# Fitting a minibinder to a SPOR domain

The surface this minibinder covers is made mostly of β-strands, with exposed phenylalanines and leucines alongside positively charged side chains. It belongs to a SPOR domain-containing protein from a Hyphomicrobiales bacterium.

Target sequence: MASTIGAPLTITPPDAATPTVEASAAPPEAAQTTEIPEKMVDARTTATGGPAYSLRLASSLSESDARATLSQLQRQFPGALQNGSVTRDNLGSFGVFYRVKVGPLSREAAERVCSRLRSAGKKCIVTPG

Starting binder, 75 residues: SELEREYEKLMRLVEKIEKSGSKEVRIVVRRAMNKLREMIRNGASPEEIIRFLRRAYLILKEFYIFNPSPPPAPQ

The two are predicted to dock like this:
Amino acid sequence: MASTIGAPLTITPPDAATPTVEASAAPPEAAQTTEIPEKMVDARTTATGGPAYSLRLASSLSESDARATLSQLQRQFPGALQNGSVTRDNLGSFGVFYRVKVGPLSREAAERVCSRLRSAGKKCIVTPG
Amino acid sequence: SELEREYEKLMRLVEKIEKSGSKEVRIVVRRAMNKLREMIRNGASPEEIIRFLRRAYLILKEFYIFNPSPPPAPQ
């Protein structure tokens, strides 16, 4: 009777360790897998986060060409491209690409920035994510 | 067949690139064709080949948009 506290809901929850029988064939680690903290935090940013948009402004096989393009665009559109960066994307058998990207942005913001670039004769693609 | 359709779609883009693409786009075309040849030699399934053809099309299309042959700009 004294151990009704074990009703444990709480403490023993994970394991009810006991006769953790073949059921265990499963469970034990189920518990110690704790460390979940980050997965709730970070993995969500991209995997579970809401939709976000980005711009692709250039794609090149040369890192220096991509960096030069980003620098030029940031000078021509100060502030609008502050979140811009060159990313190194390994596309497997297609090789490594260096893309100039800006984001994340809302859809409306991405469309407005892209329209400004196109008016100045630049190419611009809005992509989700 | 679906395989034939995806192959023809890709090859039409490749033809545009060979006529008016930059050297960089042509490099990527060569890589794509080499990989396709390797997949066929290694016995890849039709579904694997179709998936590759679709991915190649998207990658080449984007790259071509950003790397067309430069028209002569008046100086």

The binder's second and third helices meet the target's Leu61, Phe94 and Phe97, while the end of the third reaches target Lys123 and Ile125. Each candidate makes replacements in the best binder so far, the incumbent. Every structure, gain, loss and tie described here is computed rather than measured.

## 1. What does V28F + I65R + F66Q do?

Result: Computed binding drops sharply. In the incumbent, Val28 touches target Leu61 and Phe97, Ile65 meets target Lys123, and Phe66 lies across the strands. The candidate cannot be placed reliably, so crowding and lost hydrophobic contact are only possible explanations.

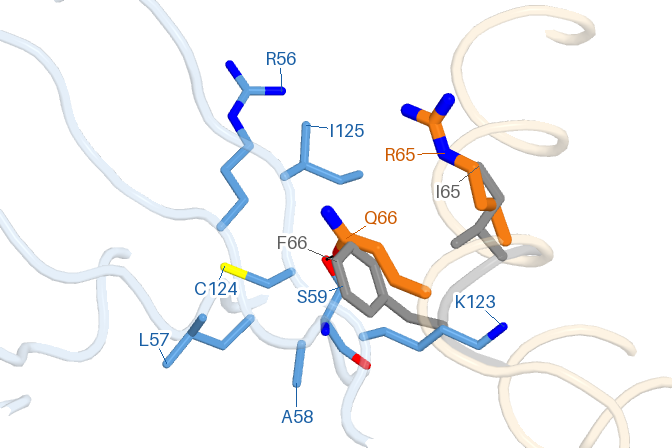
F66Q and I65R near target Arg56, Lys123 and Ile125, with old side chains gray, new ones orange and target residues blue. These views use one predicted model apiece and draw its polar contacts as dashes; the discussion ignores those that don't recur across predictions.

## 2. How does K35S + F63L + F66I fare?

Result: It ranks far worse. Binder Phe63 spans target Ser59, Ser60, Leu61 and Phe97, but leucine keeps only Phe97. Binder Ile66 loses target Arg56 and Lys123, and Ser35 only grazes target Ser93. Together, the smaller side chains probably cover too little.

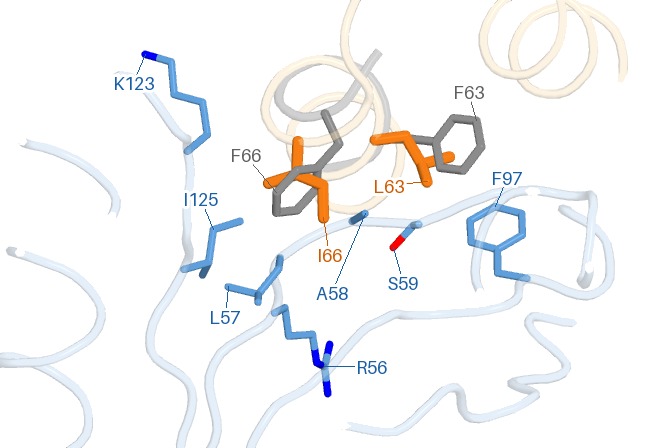
F66I and F63L beside target Leu57, Ala58, Phe97 and Ile125.

## 3. What comes of K35R + F52Y + P71N?

Result: Computed binding is essentially unchanged, and the incumbent stays. The binder shifts, but Arg35 still meets target Ser93 and Tyr52 still meets target Phe94, as suits conservative replacements. Binder position 71 makes no lasting contact either way.

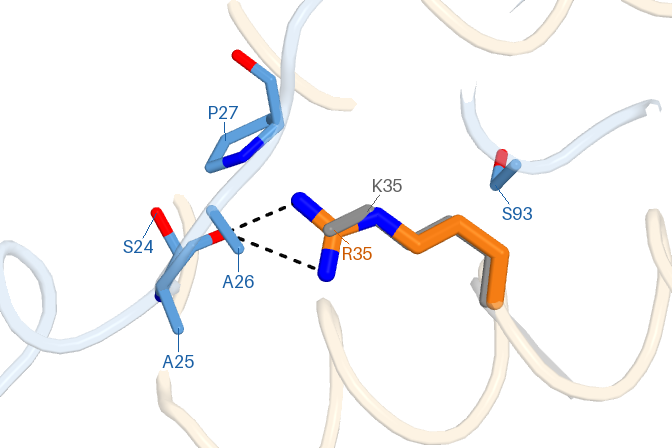
K35R with target Ser93, the old binder overlaid on the new pose.

## 4. What about V28Y + I65K + F66D?

Result: The set is expected to hurt badly. Three hydrophobic contact residues become more polar or charged, and no dependable binding arrangement emerges. Burying aspartate in place of binder Phe66 could be costly, though its effect is not isolated.

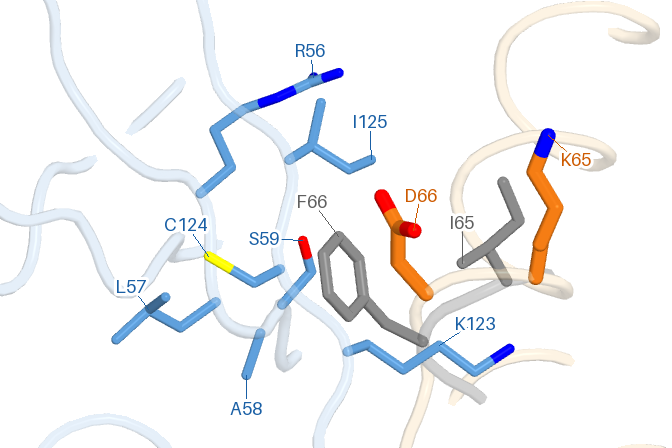
F66D and I65K near target Arg56, Lys123 and Ile125.

## 5. Where does R31Y + F63V + F66L rank?

Result: It ranks about level, leaving the incumbent in place. Binder Tyr31 loses arginine's hydrogen bond to target Phe94 but still rests against it, and Val63 keeps only target Ser59 and Phe97. Binder Leu66 preserves phenylalanine's contacts and adds a backbone hydrogen bond to target Ser59. New hydrogen bonds from binder Glu24 to target Ser60 and Leu61 may also offset the losses.

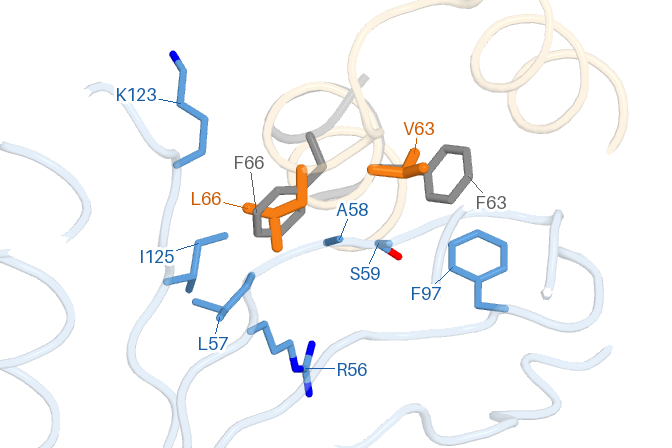
F66L and F63V with target Arg56, Ser59, Phe97 and Ile125.

## 6. What follows from R31K + F52Y + I59L?

Result: The modelled interaction gets much weaker. Binder Lys31 lacks arginine's hydrogen bond to the backbone of target Phe94, and Leu59 keeps target Leu91 and Phe94 but loses Phe97. Since F52Y is tolerated in candidate 3, the other two replacements are likelier causes.

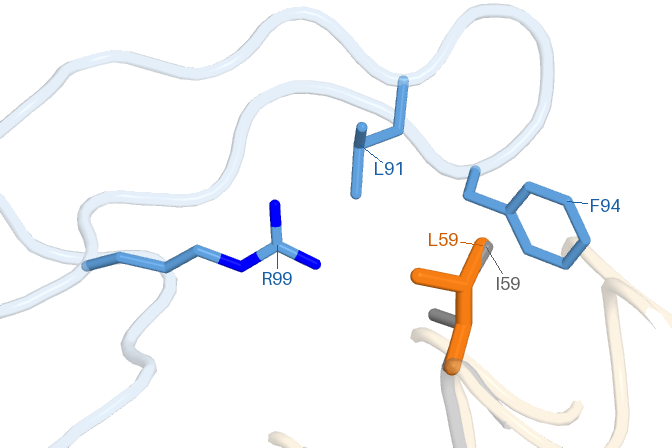
I59L with target Leu91, Phe94 and Arg99, the old binder overlaid on the new pose.

## 7. How does F63M + F66M + N67G affect the complex?

Result: It is predicted to destabilize the complex greatly. Binder Met63 loses target Ser59, Met66 loses target Lys123, and Gly67 gives up asparagine's hydrogen bond to the backbone of target Ser59. The added flexibility may also make this segment costlier to hold in place.

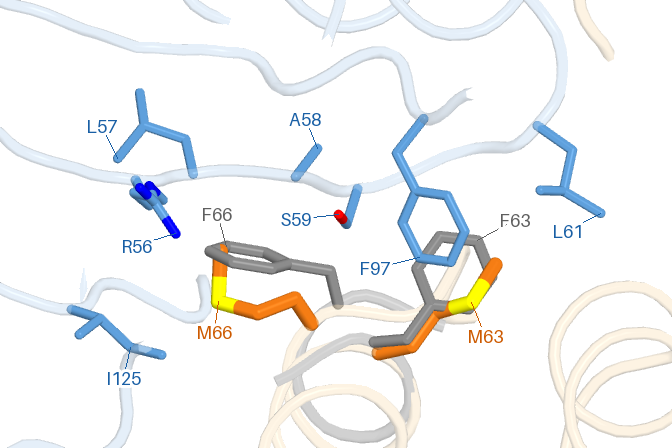
F66M and F63M near target Arg56, Ser59 and Phe97, the old binder overlaid on the new pose.

## 8. What happens with E24R + R31E + P68A?

Result: Computed binding goes down steeply. Binder Arg24 turns a likely repulsion from target Asp65 into a salt bridge, but no longer rests on target Leu61. Binder Glu31 loses hold of target Phe94, while position 68 stays out of contact. The new charge pair apparently cannot repay these losses.

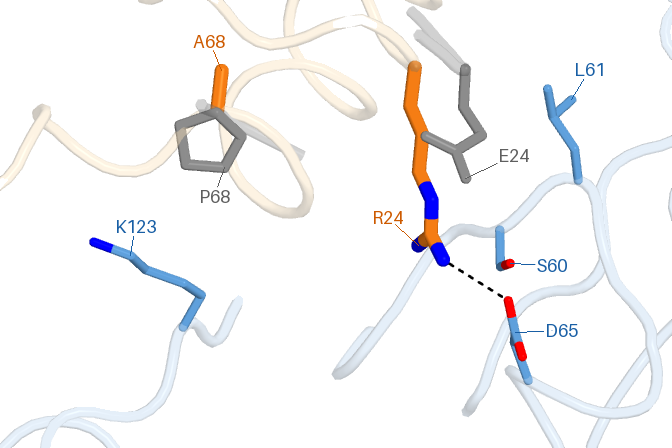
E24R and P68A with target Leu61, Asp65 and Lys123.

## 9. What does K9R + A56S + K61P change?

Result: The modelled interaction gets stronger, making this the new incumbent. Binder Ser56 touches target Phe94 as alanine does, and neither position 9 nor 61 has a steady target partner. The binder shifts, bringing its Leu60 onto target Phe94 and its Phe66 onto target Ser59, and easing its Glu24 away from target Asp65. Proline may reshape the third helix, but no single replacement can take the credit.

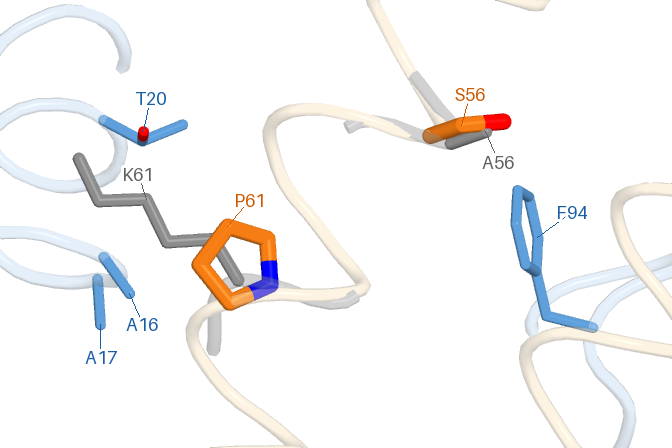
A56S and K61P with target Ala16, Thr20 and Phe94, the old binder overlaid on the new pose.

## 10. How does L58R + F63A + I65L compare?

Result: It ranks far below the new incumbent. Binder Ala63 reaches only target Phe97, and Arg31 stops nestling against target Phe94. Binder Leu65 retains target Lys123 and position 58 remains off the interface, which points toward the missing ring.

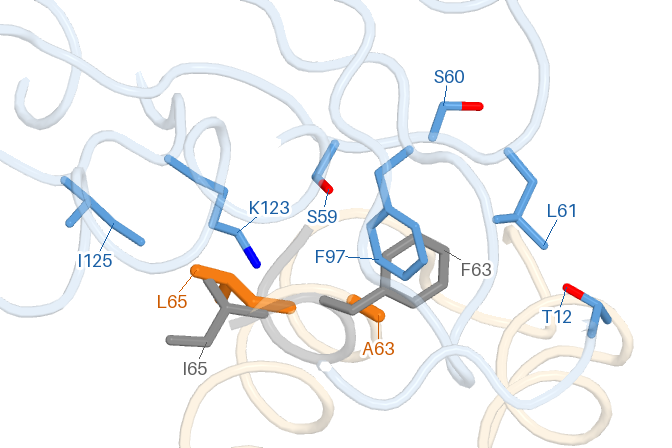
F63A and I65L near target Leu61, Phe97 and Lys123.

## 11. What is the effect of R31L + A32T + F63L?

Result: These replacements are expected to hurt substantially. Binder Thr32 maintains contact with target Phe94, but Leu31 loses both packing and hydrogen bonding there. Binder Leu63 again holds only target Phe97, so two parts of the interface appear to loosen together.

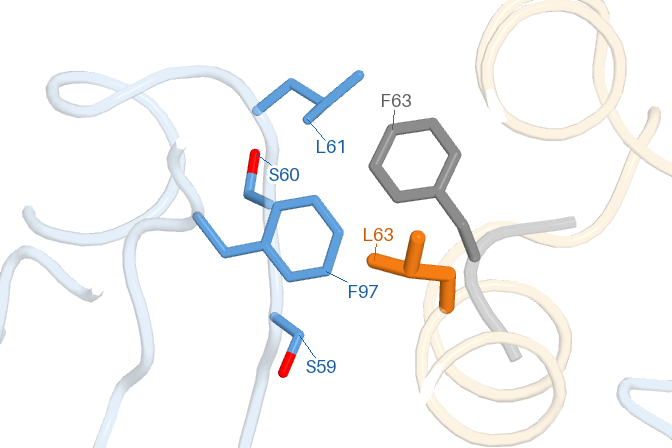
F63L beside target Ser59, Ser60, Leu61 and Phe97.

## 12. Where does E24Q + F63Y + P68G lead?

Result: Computed binding falls a long way. Binder Gln24 loses target Leu61, yet Tyr63 keeps all of phenylalanine's partners, and position 68 has none before or after. The contacts do not readily explain so large a drop.

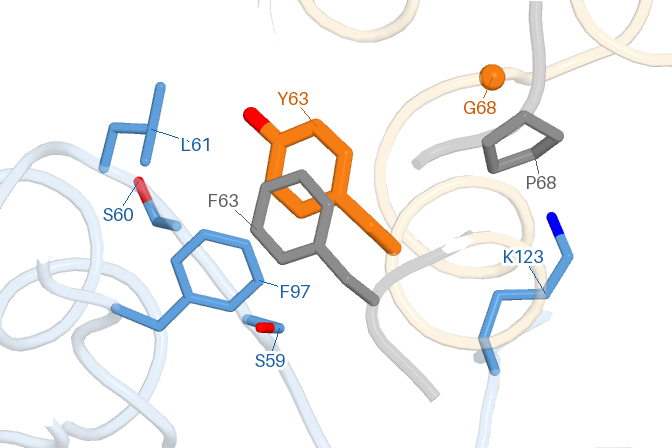
F63Y and P68G with target Ser59, Leu61, Phe97 and Lys123.

## 13. How does K16R + L58R + I65Y fare?

Result: It is predicted to stabilize the complex and becomes the incumbent. Where isoleucine touches only target Lys123, binder Tyr65 also reaches target Pro8 and Ile125 and hydrogen-bonds to the backbone of target Cys124. Binder Pro68 gains target Lys123, although Glu24 is again near target Asp65. Neither new arginine makes steady contact, so tyrosine is the plausible, unproven source of the gain.

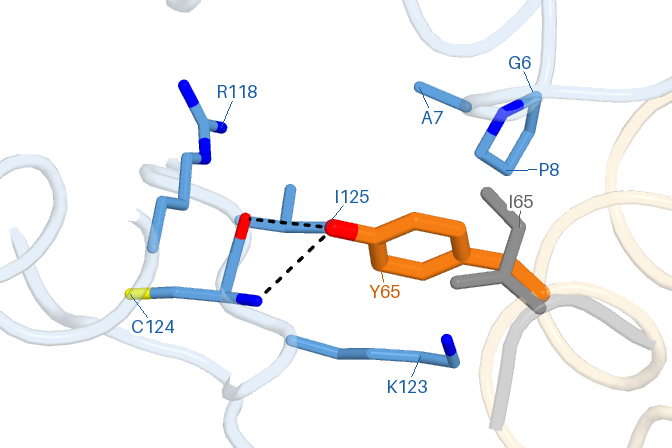
I65Y among target Pro8, Lys123, Cys124 and Ile125, the old binder overlaid on the new pose.

## 14. What comes of K35R + Y57M + F63A?

Result: The modelled interaction gets far weaker. Binder Arg35 keeps target Ser93 and position 57 stays out of contact, but Ala63 again retains only target Phe97. Binder Ile27 also loses target Leu61, and Ile59 loses target Phe97, suggesting that the ring supports neighboring contacts.

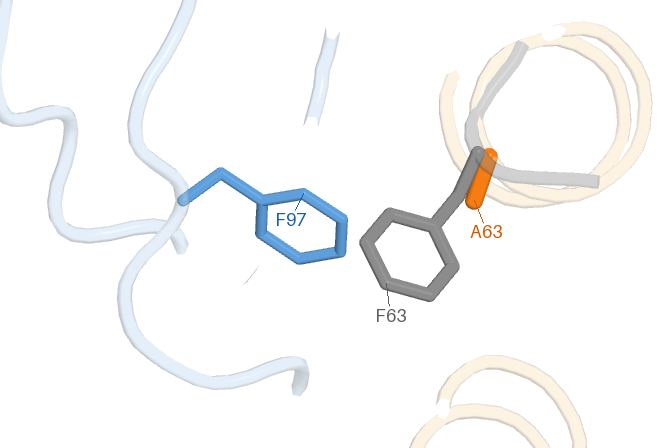
F63A beside target Phe97, the old binder overlaid on the new pose.

## 15. What does V28G + S56F + E62Q do?

Result: It ranks much worse. Glycine removes binder Val28's hydrophobic side chain, phenylalanine adds bulk beside target Phe94, and glutamine cannot reproduce binder Glu62's salt bridges to target Arg56 and Arg99. Any of these could matter, but the candidate has no trustworthy placement to inspect.

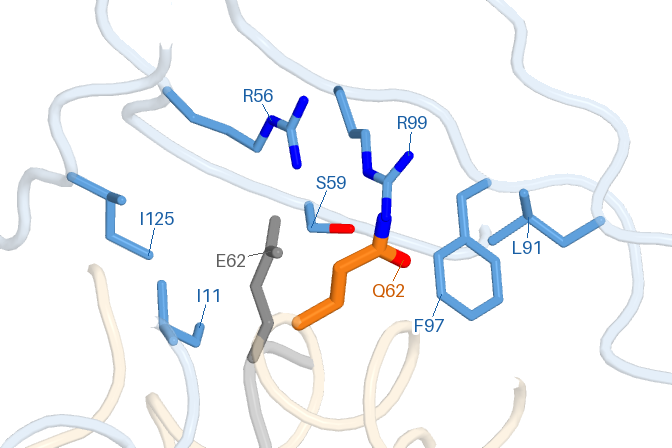
E62Q near target Arg56 and Arg99, the candidate overlaid on the incumbent's pose.

## 16. What happens with K35Q + Y57F + Y65F?

Result: Computed binding goes down sharply. Binder Gln35 still meets target Ser93, and position 57 still lacks a partner. Binder Phe65 keeps target Lys123 and Ile125 and trades target Pro8 for Pro13, but loses the hydrogen bond to target Cys124. That suggests a role for tyrosine's hydroxyl without isolating it.

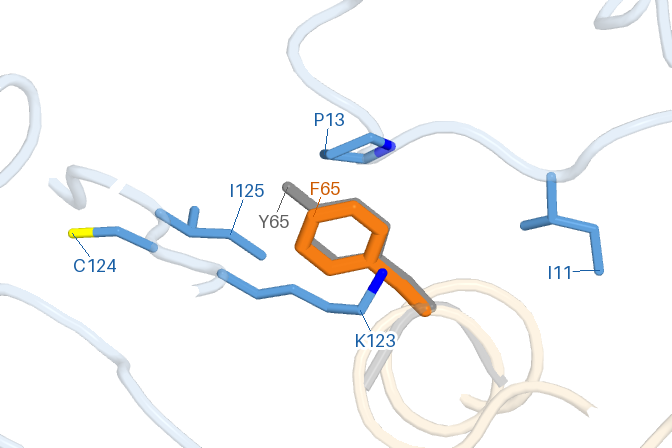
Y65F with target Pro13, Lys123, Cys124 and Ile125, the old binder overlaid on the new pose.

## What this target wants

The best design is candidate 13, which carries K9R + K16R + A56S + L58R + K61P + I65Y. It ranks far better than the start, with a confidently predicted interface.

Final sequence: SELEREYERLMRLVERIEKSGSKEVRIVVRRAMNKLREMIRNGASPEEIIRFLRRSYRILPEFYYFNPSPPPAPQ

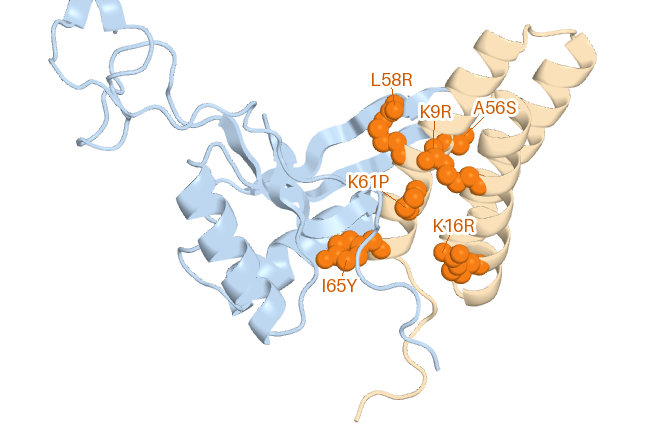
The final complex, with the target pale blue, the binder pale orange and side chains that differ from the start as orange spheres.

The predictions favor hydrophobic cover over target Leu61, Phe94 and Phe97, supplied by binder Val28, Ile59 and Phe63, with Phe66 lying across the strands. Around that core, they favor binder Arg31 and Tyr65 for hydrogen bonds to the target backbone. The best design also keeps Asn67's hydrogen bond and an acidic Glu62 facing the target's arginines.

They generally disfavor shrinking binder Phe63, making position 66 polar or replacing Arg31, although Tyr31, Val63 and Leu66 together are tolerated. Even conservative replacements deserve caution when they remove a hydrogen bond to the target backbone. Because every candidate changes several residues, each preference remains an inference.